Target: a bacterial mRNA interferase, with the sequence MVKKYCPMQGDIVLLDFNPIRGHEQAGYRPGVVISNNVFNEQTGMVMVCPITSNLKVYPTHYILEDTKKVSGSVLCEHIRSIDYEARNLKFVEKLSDNDLLSVIMLLNSCIEE

Starting nanobody, numbered sequentially along the chain: QVQLQESGGGLVQAGGSLRLSCAASGSISSNDFLTWYRQAPGKQREWVATMLSPDSLEYASSVEGRFTLSRDNAKNTVYLQMNSLKPEDTAVYYCNLDQGDNHYWGQGTQVTVSS

Modelled complex:
């Protein structure tokens, strides 16, 4: 019997991003699950981009447009791999398809040549 | 740049209520994340509740239904209304203001719930 939330791609979750180093985003804050559902289930891990309340315009930040609960920018350059069973994640809401596609495209631009 | 001051803690009997305040010396934006944590002696700091926006409030399962966040923008203050208090709610309560690049912490206020 599955007793624990398994995050899905596009979920906004609330989690503790500590411990951190340098300019990493610290504290209990929202993040977007980027990794696909098969990866999440098979590995027990998720790749998460934190959301900051700071709406400054920056090339690798995506300002959320269609969310109901969370306002802020997704920090694509701050993506982290997280053991979601070891960190208490709480589901908040799911991104719209448009916001998710935009985040994934921006993240890919941080990776692809 | 921003100073936070918690207040409203104290000694209360189980089943009682307290309202904690977190007053900020500067403006709190509607987009700022404000979080209450608590720490009991010998335990790790525990997440209690977060205000993601004035209309988006998230609570730890251990307090959901009993604790309520609210804010007074005119006073730059966020409140934690704690009802149906239990001995396991005994802790020092801290507020944290997350303004993106900067995090600010208060010094904490003691809450003690006697049986």
């Amino acid at each position: 019997m599955v007793k624990k939330y398994c995050p899905m791609q596009g979920d906004i979750v609330l989690l503790d991003f500590n411990p951190i180093r340098g300019h990493e985003q610290a504290g209990y804050r929202p993040g977007v699950v980027i990794s696909n559902n098969v990866f999440n289930e098979q590995t027990g891990m998720v790749m998460v981009c934190p959301i900051t309340s700071n709406l400054k315009v920056y090339p690798t930040h995506y300002i959320l447009e269609d969310t109901k609960k969370v306002s802020g920018s997704v920090l694509c350059e701050h993506i982290r791999s997280i053991d979601y069973e070891a960190r208490n994640l709480k589901f908040v809401e799911k991104l719209s398809d448009n916001d998710l596609l935009s985040v994934i495209m921006l993240l890919n631009s941080c990776i692809e040549e | 740049q921003v100073q936070l001051q918690e207040s409203g803690g104290g000694l209360v009997q189980a089943g009682g209520s307290l309202r904690l305040s977190c007053a900020a010396s500067g403006s709190i934006s509607s987009n700022d994340f404000l979080t209450w944590y608590r720490q009991a002696p010998g335990k790790q700091r525990e997440w209690v509740a977060t205000m993601l926006s004035p209309d988006s409030l998230e609570y730890a399962s251990s307090v959901e239904g009993r604790f309520t966040l609210s804010r007074d923008n005119a006073k730059n203050t966020v409140y934690l209304q704690m009802n149906s208090l239990k001995p396991e709610d005994t802790a020092v309560y801290y507020c944290n203001l997350d303004q993106g690049d900067n995090h600010y912490w208060g010094q904490g206020t003691q809450v003690t719930v006697s049986s």

All structures and binding effects here come from computation rather than measurement.

## Round 1

What do Phe33Leu in CDR1 and His103Leu in CDR3 do to the nanobody?

Prediction: Stability is essentially unchanged, and the starting design stays. Phe33 lies against the target's Arg29, Pro30, Thr52 and Ser53, while the smaller leucine reaches only Pro30. Leu103 cannot make histidine's hydrogen bonds to target Ala26 and Arg29. Binder Asn31 gains one to target Ser71, but the contacts do not explain why the losses cost so little.

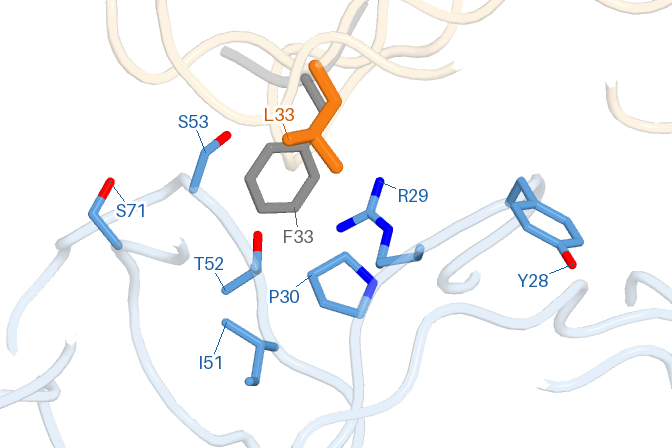
Phe33Leu near target Arg29, Pro30, Thr52 and Ser53, with the old side chain gray, the new one orange and the target blue. Here and below, any dashes link polar atoms that lie close in one sampled model; the text counts only contacts that most of the models share.

## Round 2

How do Phe33Thr, Tyr59Ala and Asp101Val fare together?

Prediction: They strongly destabilize the complex, leaving no reliable binding arrangement. Threonine is much smaller than the ring it replaces, and valine cannot reproduce Asp101's hydrogen bond to target Asn54 or salt bridge to target Lys56. Tyr59 bonds to target Lys90 through its backbone, so alanine's effect is harder to judge.

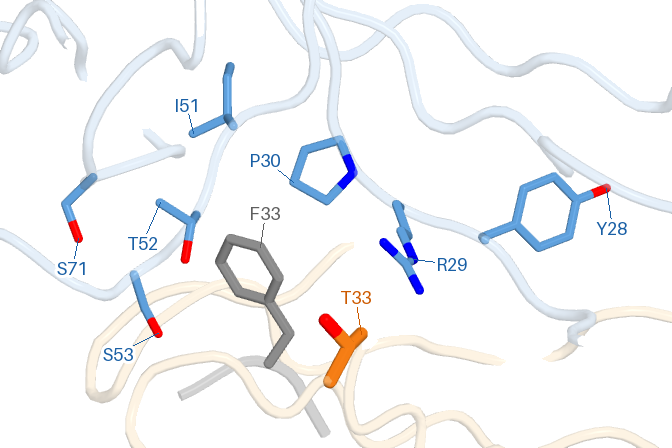
Phe33Thr beside target Arg29, Pro30, Thr52 and Ser53.

## Round 3

What follows from Phe33Tyr with Glu58Val in CDR2?

Prediction: The pair stabilizes the complex and is carried forward. Tyr33 keeps a ring against target Pro30, Thr52 and Ser53 and adds a hydrogen bond to the backbone of target Ser71, which binder Asn31 also engages. Val58 gives up a salt bridge with target Lys90 but still packs against that residue and target Leu14. Either mutation could supply the gain.

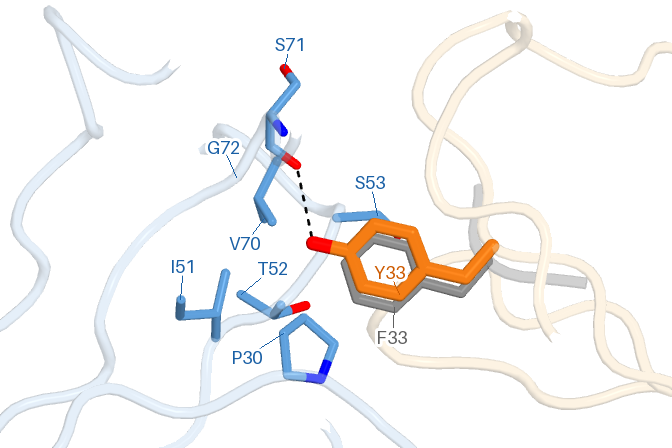
Phe33Tyr among target Pro30, Thr52, Ser53 and Ser71.

## Round 4

What happens with Tyr33Asp and Asp98Glu?

Prediction: The complex is severely destabilized, and no dependable model of it emerges. Aspartate puts a small, charged group where the ring covered target Pro30, which is probably costly. Glu98 retains the charge with which Asp98, in CDR3, pairs with target Arg29, making it the milder change chemically.

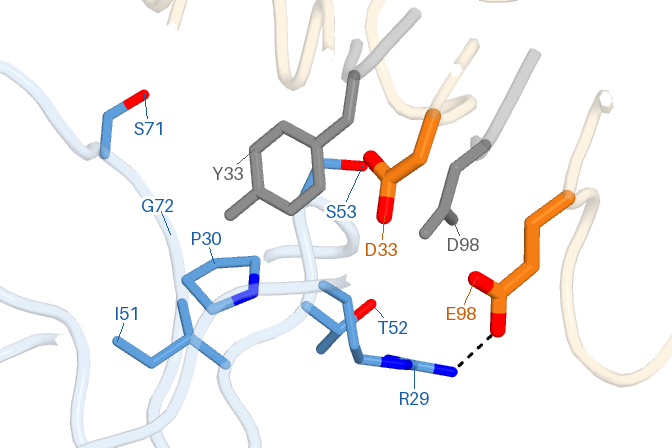
Tyr33Asp and Asp98Glu near target Arg29, Pro30 and Ser53.

## Round 5

How does the complex respond to Tyr33Arg and Ser56Lys?

Prediction: Stability falls sharply, and the nanobody's placement becomes uncertain. Arginine replaces the fitted ring with a flexible, charged chain. Ser56, in CDR2, rests against target Lys69, so a lysine there may be repelled.

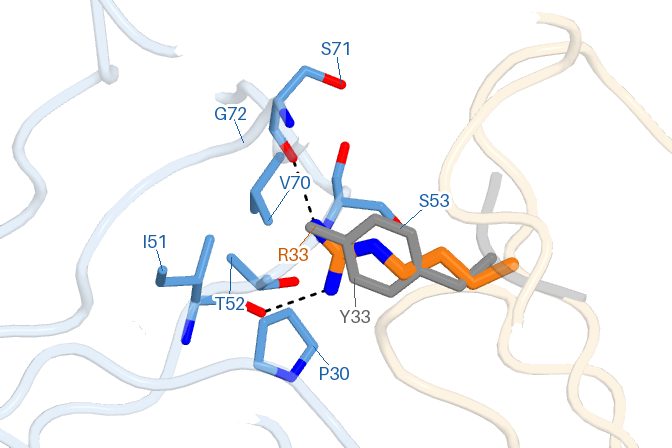
Tyr33Arg beside target Pro30, Thr52, Ser53 and Ser71.

## Round 6

What is the effect of Asn31Arg, Ser56Glu and His103Trp?

Prediction: Together they destabilize the complex. Glu56 forms a salt bridge with target Lys69, Arg31 leans on target Leu55, and Trp103 covers target Gly27 and Arg29. However, the hydrogen bonds from Asn31 to target Ser71 and from His103 to target Arg29 disappear, and the new contacts apparently do not compensate.

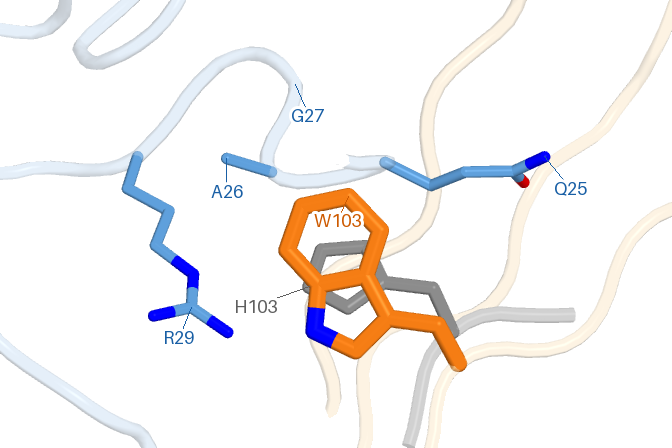
His103Trp next to target Gln25, Ala26, Gly27 and Arg29.

## Round 7

What comes of combining Thr50Glu in CDR2 with Asp98Gly?

Prediction: A large destabilization results. Gly98 loses aspartate's salt bridge with target Arg29 and the backbone hydrogen bond to target Ser53. Glu50 pairs with that arginine instead, giving up threonine's contact with target Leu14, and binder Glu64 loses its bridge to target Lys90. Where the acid sits seems to matter.

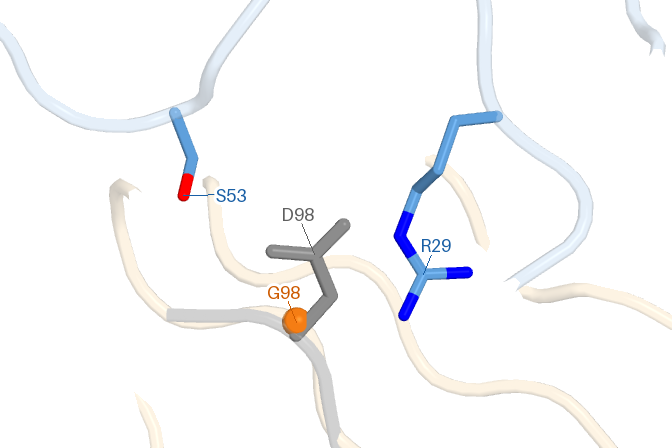
Asp98Gly beside target Arg29 and Ser53.

## Round 8

What do Asn31Asp and Ser56Arg do?

Prediction: These mutations greatly destabilize the complex, and no trustworthy binding mode remains. Asp31 lacks the amide hydrogens that asparagine can offer target Ser71. Arg56 again sets a positive charge beside target Lys69, so repulsion is a plausible contributor.

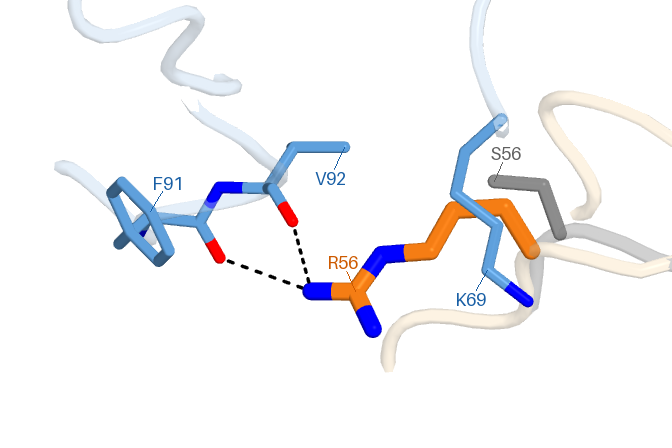
Ser56Arg near target Lys69, Phe91 and Val92.

## Round 9

How do Tyr33Met, Thr35Ile and Gly100Asp affect the complex?

Prediction: It becomes far less stable. Met33 holds only target Pro30, losing the ring's wider packing and the hydrogen bond to target Ser71. Ile35, like threonine, just grazes target Tyr28. Asp100 keeps glycine's backbone bond to target Ser53, though binder Asp98 loses its own. Leucine is tolerated at position 33 in round 1, so reduced packing may not be the whole explanation.

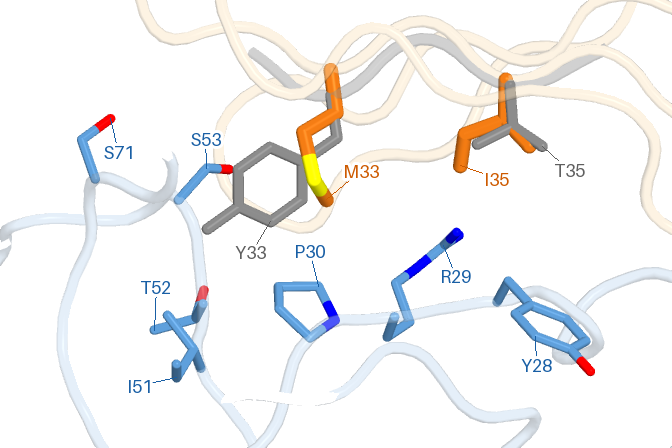
Tyr33Met and Thr35Ile near target Tyr28, Pro30, Thr52 and Ser71.

## Round 10

What happens when Leu57Pro, Gly100Asn and His103Gln come together?

Prediction: The complex is stabilized, and all three join the best design so far. The contacts offer little explanation. Asn100 and Gln103 only brush the target, losing their predecessors' hydrogen bonds to target Ser53 and Arg29. Binder Asp101 gains a bond to target Thr52, while binder Tyr37 loses one to target Tyr28. Position 57 makes no lasting contact before or after, though proline might stiffen CDR2.

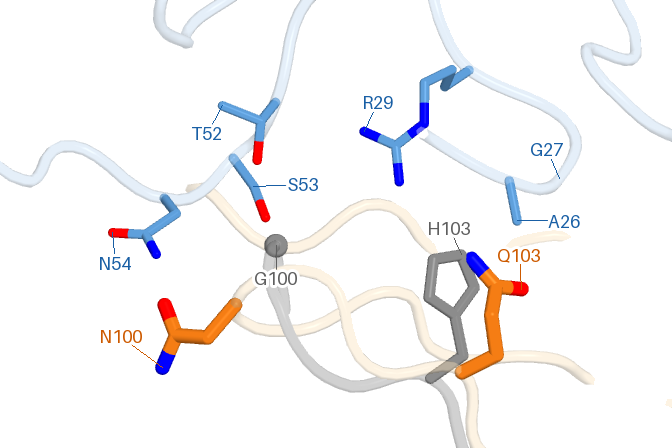
Gly100Asn and His103Gln beside target Ala26, Arg29, Ser53 and Asn54.

## Round 11

What is the result of Ser56Gly with Asp98Glu?

Prediction: Stability stays about level, so neither is adopted. Glu98 preserves the salt bridge with target Arg29 and still hydrogen-bonds to target Ser53. Gly56 loses serine's packing and hydrogen bond with target Lys69, while binder Leu52 trades target Val92 for Val70 and Ser71. Glutamate's tolerance here points toward Tyr33Asp as the problem in round 4.

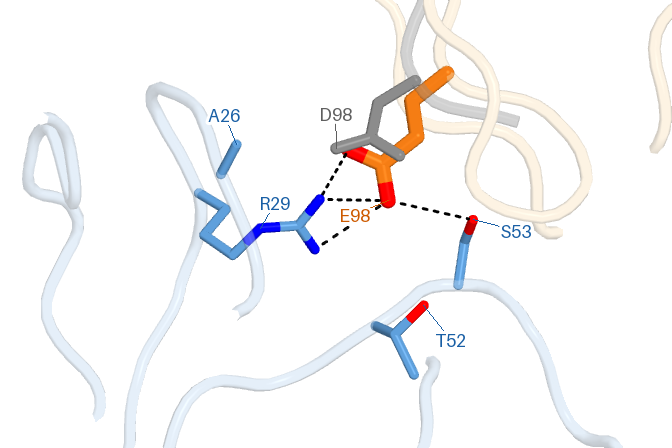
Asp98Glu near target Arg29, Thr52 and Ser53.

## Round 12

How do Tyr59His and Asp98Leu fare?

Prediction: The combination destabilizes the complex. His59 keeps the backbone bond to target Lys90, although binder Glu64 loses its salt bridge there. Leu98 packs against target Gly27 and Arg29 but cannot pair with the arginine's charge. Binder Asp101 takes over that pairing, perhaps softening the loss.

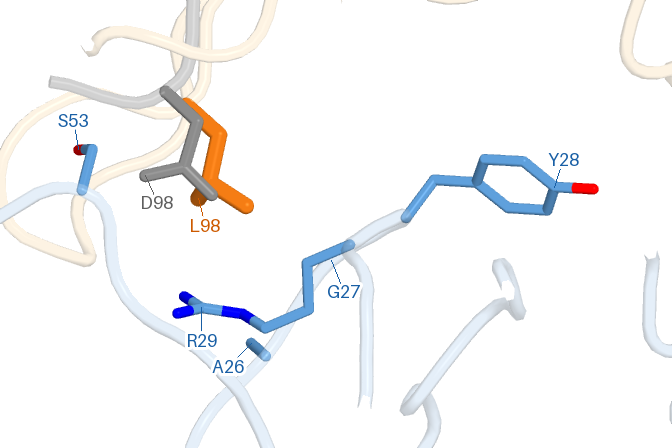
Asp98Leu against target Gly27 and Arg29.

## Round 13

What follows from Leu52Glu in CDR2 with Asp98Tyr?

Prediction: The complex is heavily destabilized and cannot be modelled with confidence. Leu52 sits against the nonpolar target residues Pro30 and Val92, an unlikely home for a charge. Tyr98 also removes the acid facing target Arg29, so either change could be responsible.

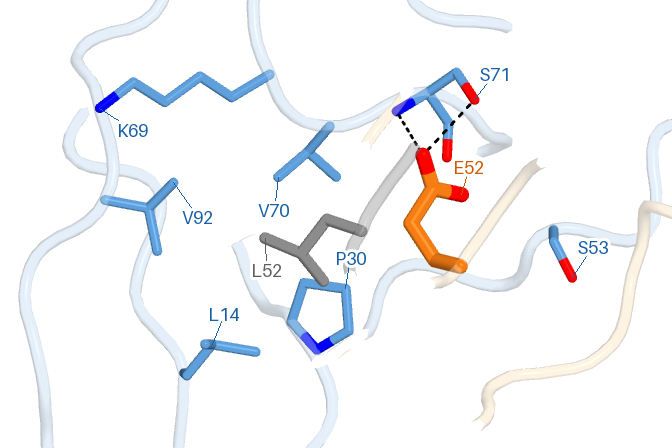
Leu52Glu among target Leu14, Pro30 and Val92.

## Round 14

What do Tyr33Asn and Leu52Val do to the interface?

Prediction: They lower the stability of the complex. Asn33 only skims target Arg29 and Pro30, without tyrosine's broad packing or its bond to target Ser71. Val52 keeps target Pro30 and exchanges Val92 for Leu14 and Val70. Since valine still finds nonpolar partners, the missing ring is the likelier cause.

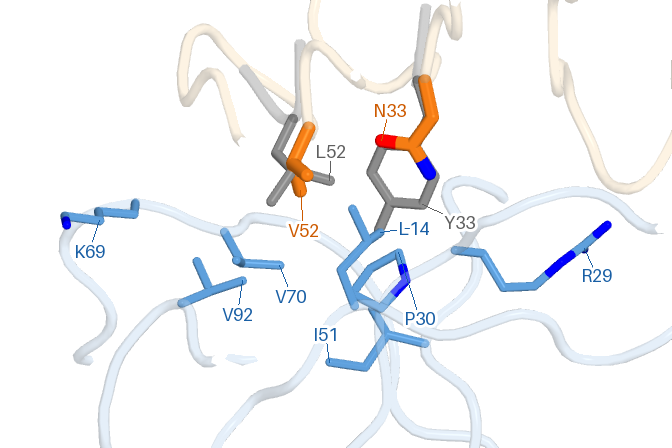
Tyr33Asn and Leu52Val near target Leu14, Pro30, Val70 and Val92.

## Round 15

What happens with Ser56Ala and Asn100Gly?

Prediction: There is no appreciable change in stability, and the best design so far stands. Ala56 still touches target Lys69, without serine's hydrogen bond. Gly100 regains its backbone bond to target Ser53, and binder Tyr37 its bond to target Tyr28, while binder Asp101 lets go of target Thr52. These exchanges may roughly cancel.

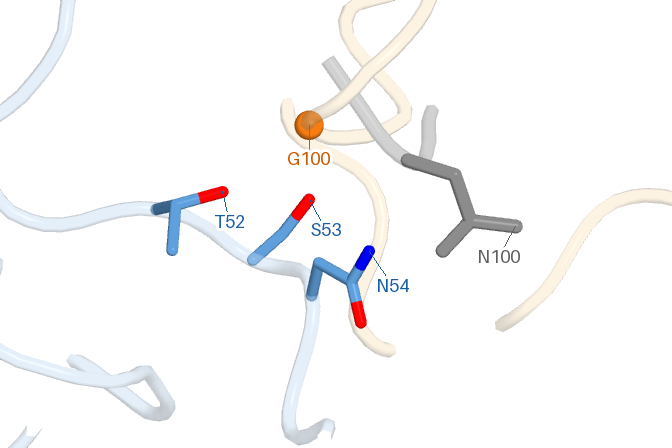
Asn100Gly beside target Thr52, Ser53 and Asn54.

## Round 16

How does the design respond to Asp32Glu, Asp98Ser and Asn100Ser?

Prediction: The trio destabilizes the complex substantially. Glu32, like aspartate, hardly reaches target Ser53. Ser100 makes new hydrogen bonds to target Arg29 and Asn54, but Ser98 loses the salt bridge to that arginine and the backbone bond to target Ser53. Neutral hydrogen bonds seem a poor substitute for the charge pair.

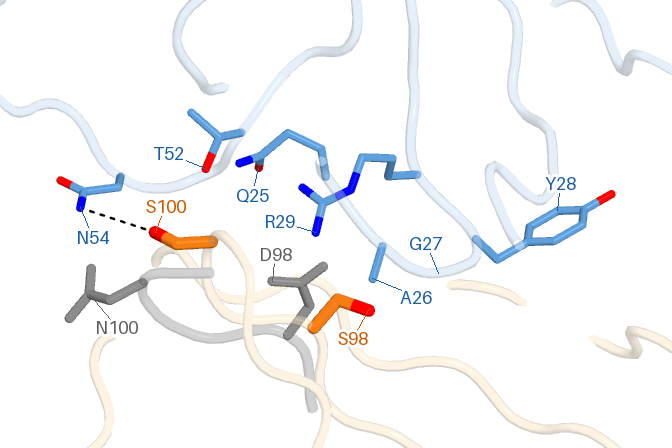
Asp98Ser and Asn100Ser near target Arg29, Thr52 and Asn54.

## Round 17

What is the effect of Ser53Ala in CDR2 with Asn100Thr?

Prediction: Stability drops. Binder Ala53 forms backbone hydrogen bonds with target Val70 and Ser71, where serine made only slight contact. Thr100 bonds to target Ser53 and packs against target Asn54, both of which asparagine merely brushed. The added contacts leave the decline unexplained.

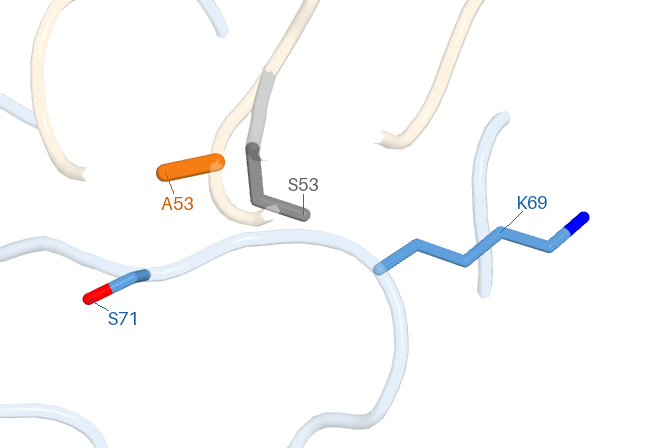
Ser53Ala next to target Lys69 and Ser71.

## Round 18

What do Asp32Asn in CDR1 and Asn102Asp in CDR3 do?

Prediction: They stabilize the complex and are both kept. Position 32 remains at the edge of target Ser53, and position 102 has no consistent partner. Binder Asn31, however, gains hydrogen bonds to the backbones of target Ser53 and Ser71, and binder Ser53 pairs backbone to backbone with target Ser71. The effect is probably indirect, through loop shape or charge distribution.

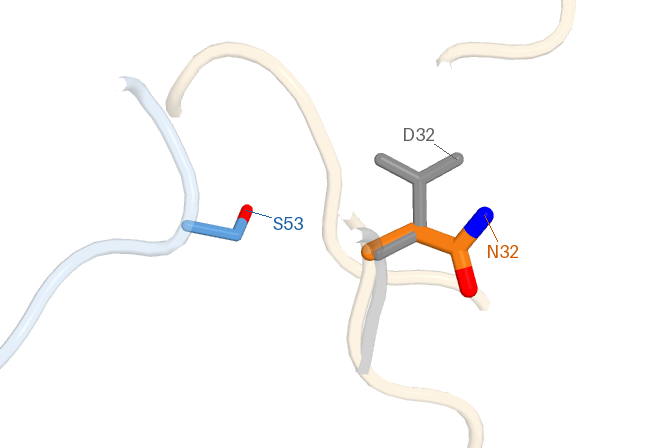
Asp32Asn beside target Ser53.

## The resulting design

The best design overall comes from round 18: QVQLQESGGGLVQAGGSLRLSCAASGSISSNNYLTWYRQAPGKQREWVATMLSPDSPVYASSVEGRFTLSRDNAKNTVYLQMNSLKPEDTAVYYCNLDQNDDQYWGQGTQVTVSS

It carries Asp32Asn, Phe33Tyr, Leu57Pro, Glu58Val, Gly100Asn, Asn102Asp and His103Gln. Its complex is predicted to be far more stable than the starting one, with a confidently modelled interface.

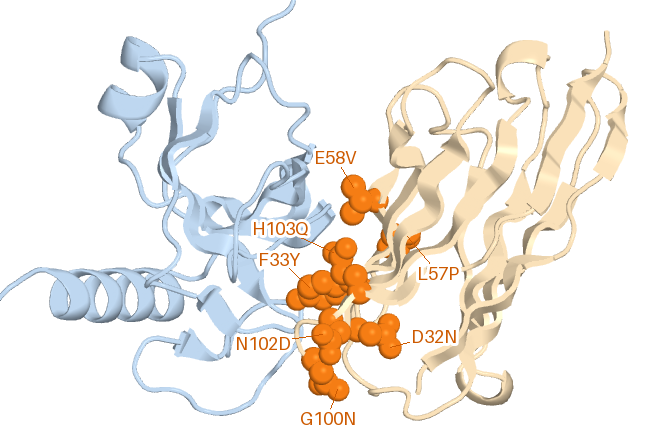
The final complex, with the target pale blue, the binder pale orange and the side chains that differ from the start as orange spheres.

## What this target wants

The predictions favor tyrosine at binder position 33, covering target Pro30, Thr52 and Ser53 and hydrogen-bonding to Ser71, with Asn31 bonding alongside it. They also favor an acid at position 98, either aspartate or glutamate, facing target Arg29. Every design without that acid is predicted to be less stable.

In the model, binder Trp47, Thr50, Leu52 and Val58 cover the nonpolar patch formed by target Leu14, Tyr28, Pro30 and Val92. Binder Tyr59, Ser61 and Glu64 hold target Lys90, and binder Asp101 hydrogen-bonds to target Thr52 and Asn54. Position 56 appears to suit a small, neutral residue beside target Lys69, while positions 100 and 103 allow some variety.

The predictions argue against charges at binder positions 33, 50 and 52, a small polar residue at 33, and lysine or arginine at 56. These preferences are inferred from mutations made in combination, and extra contacts alone do not guarantee better predicted binding.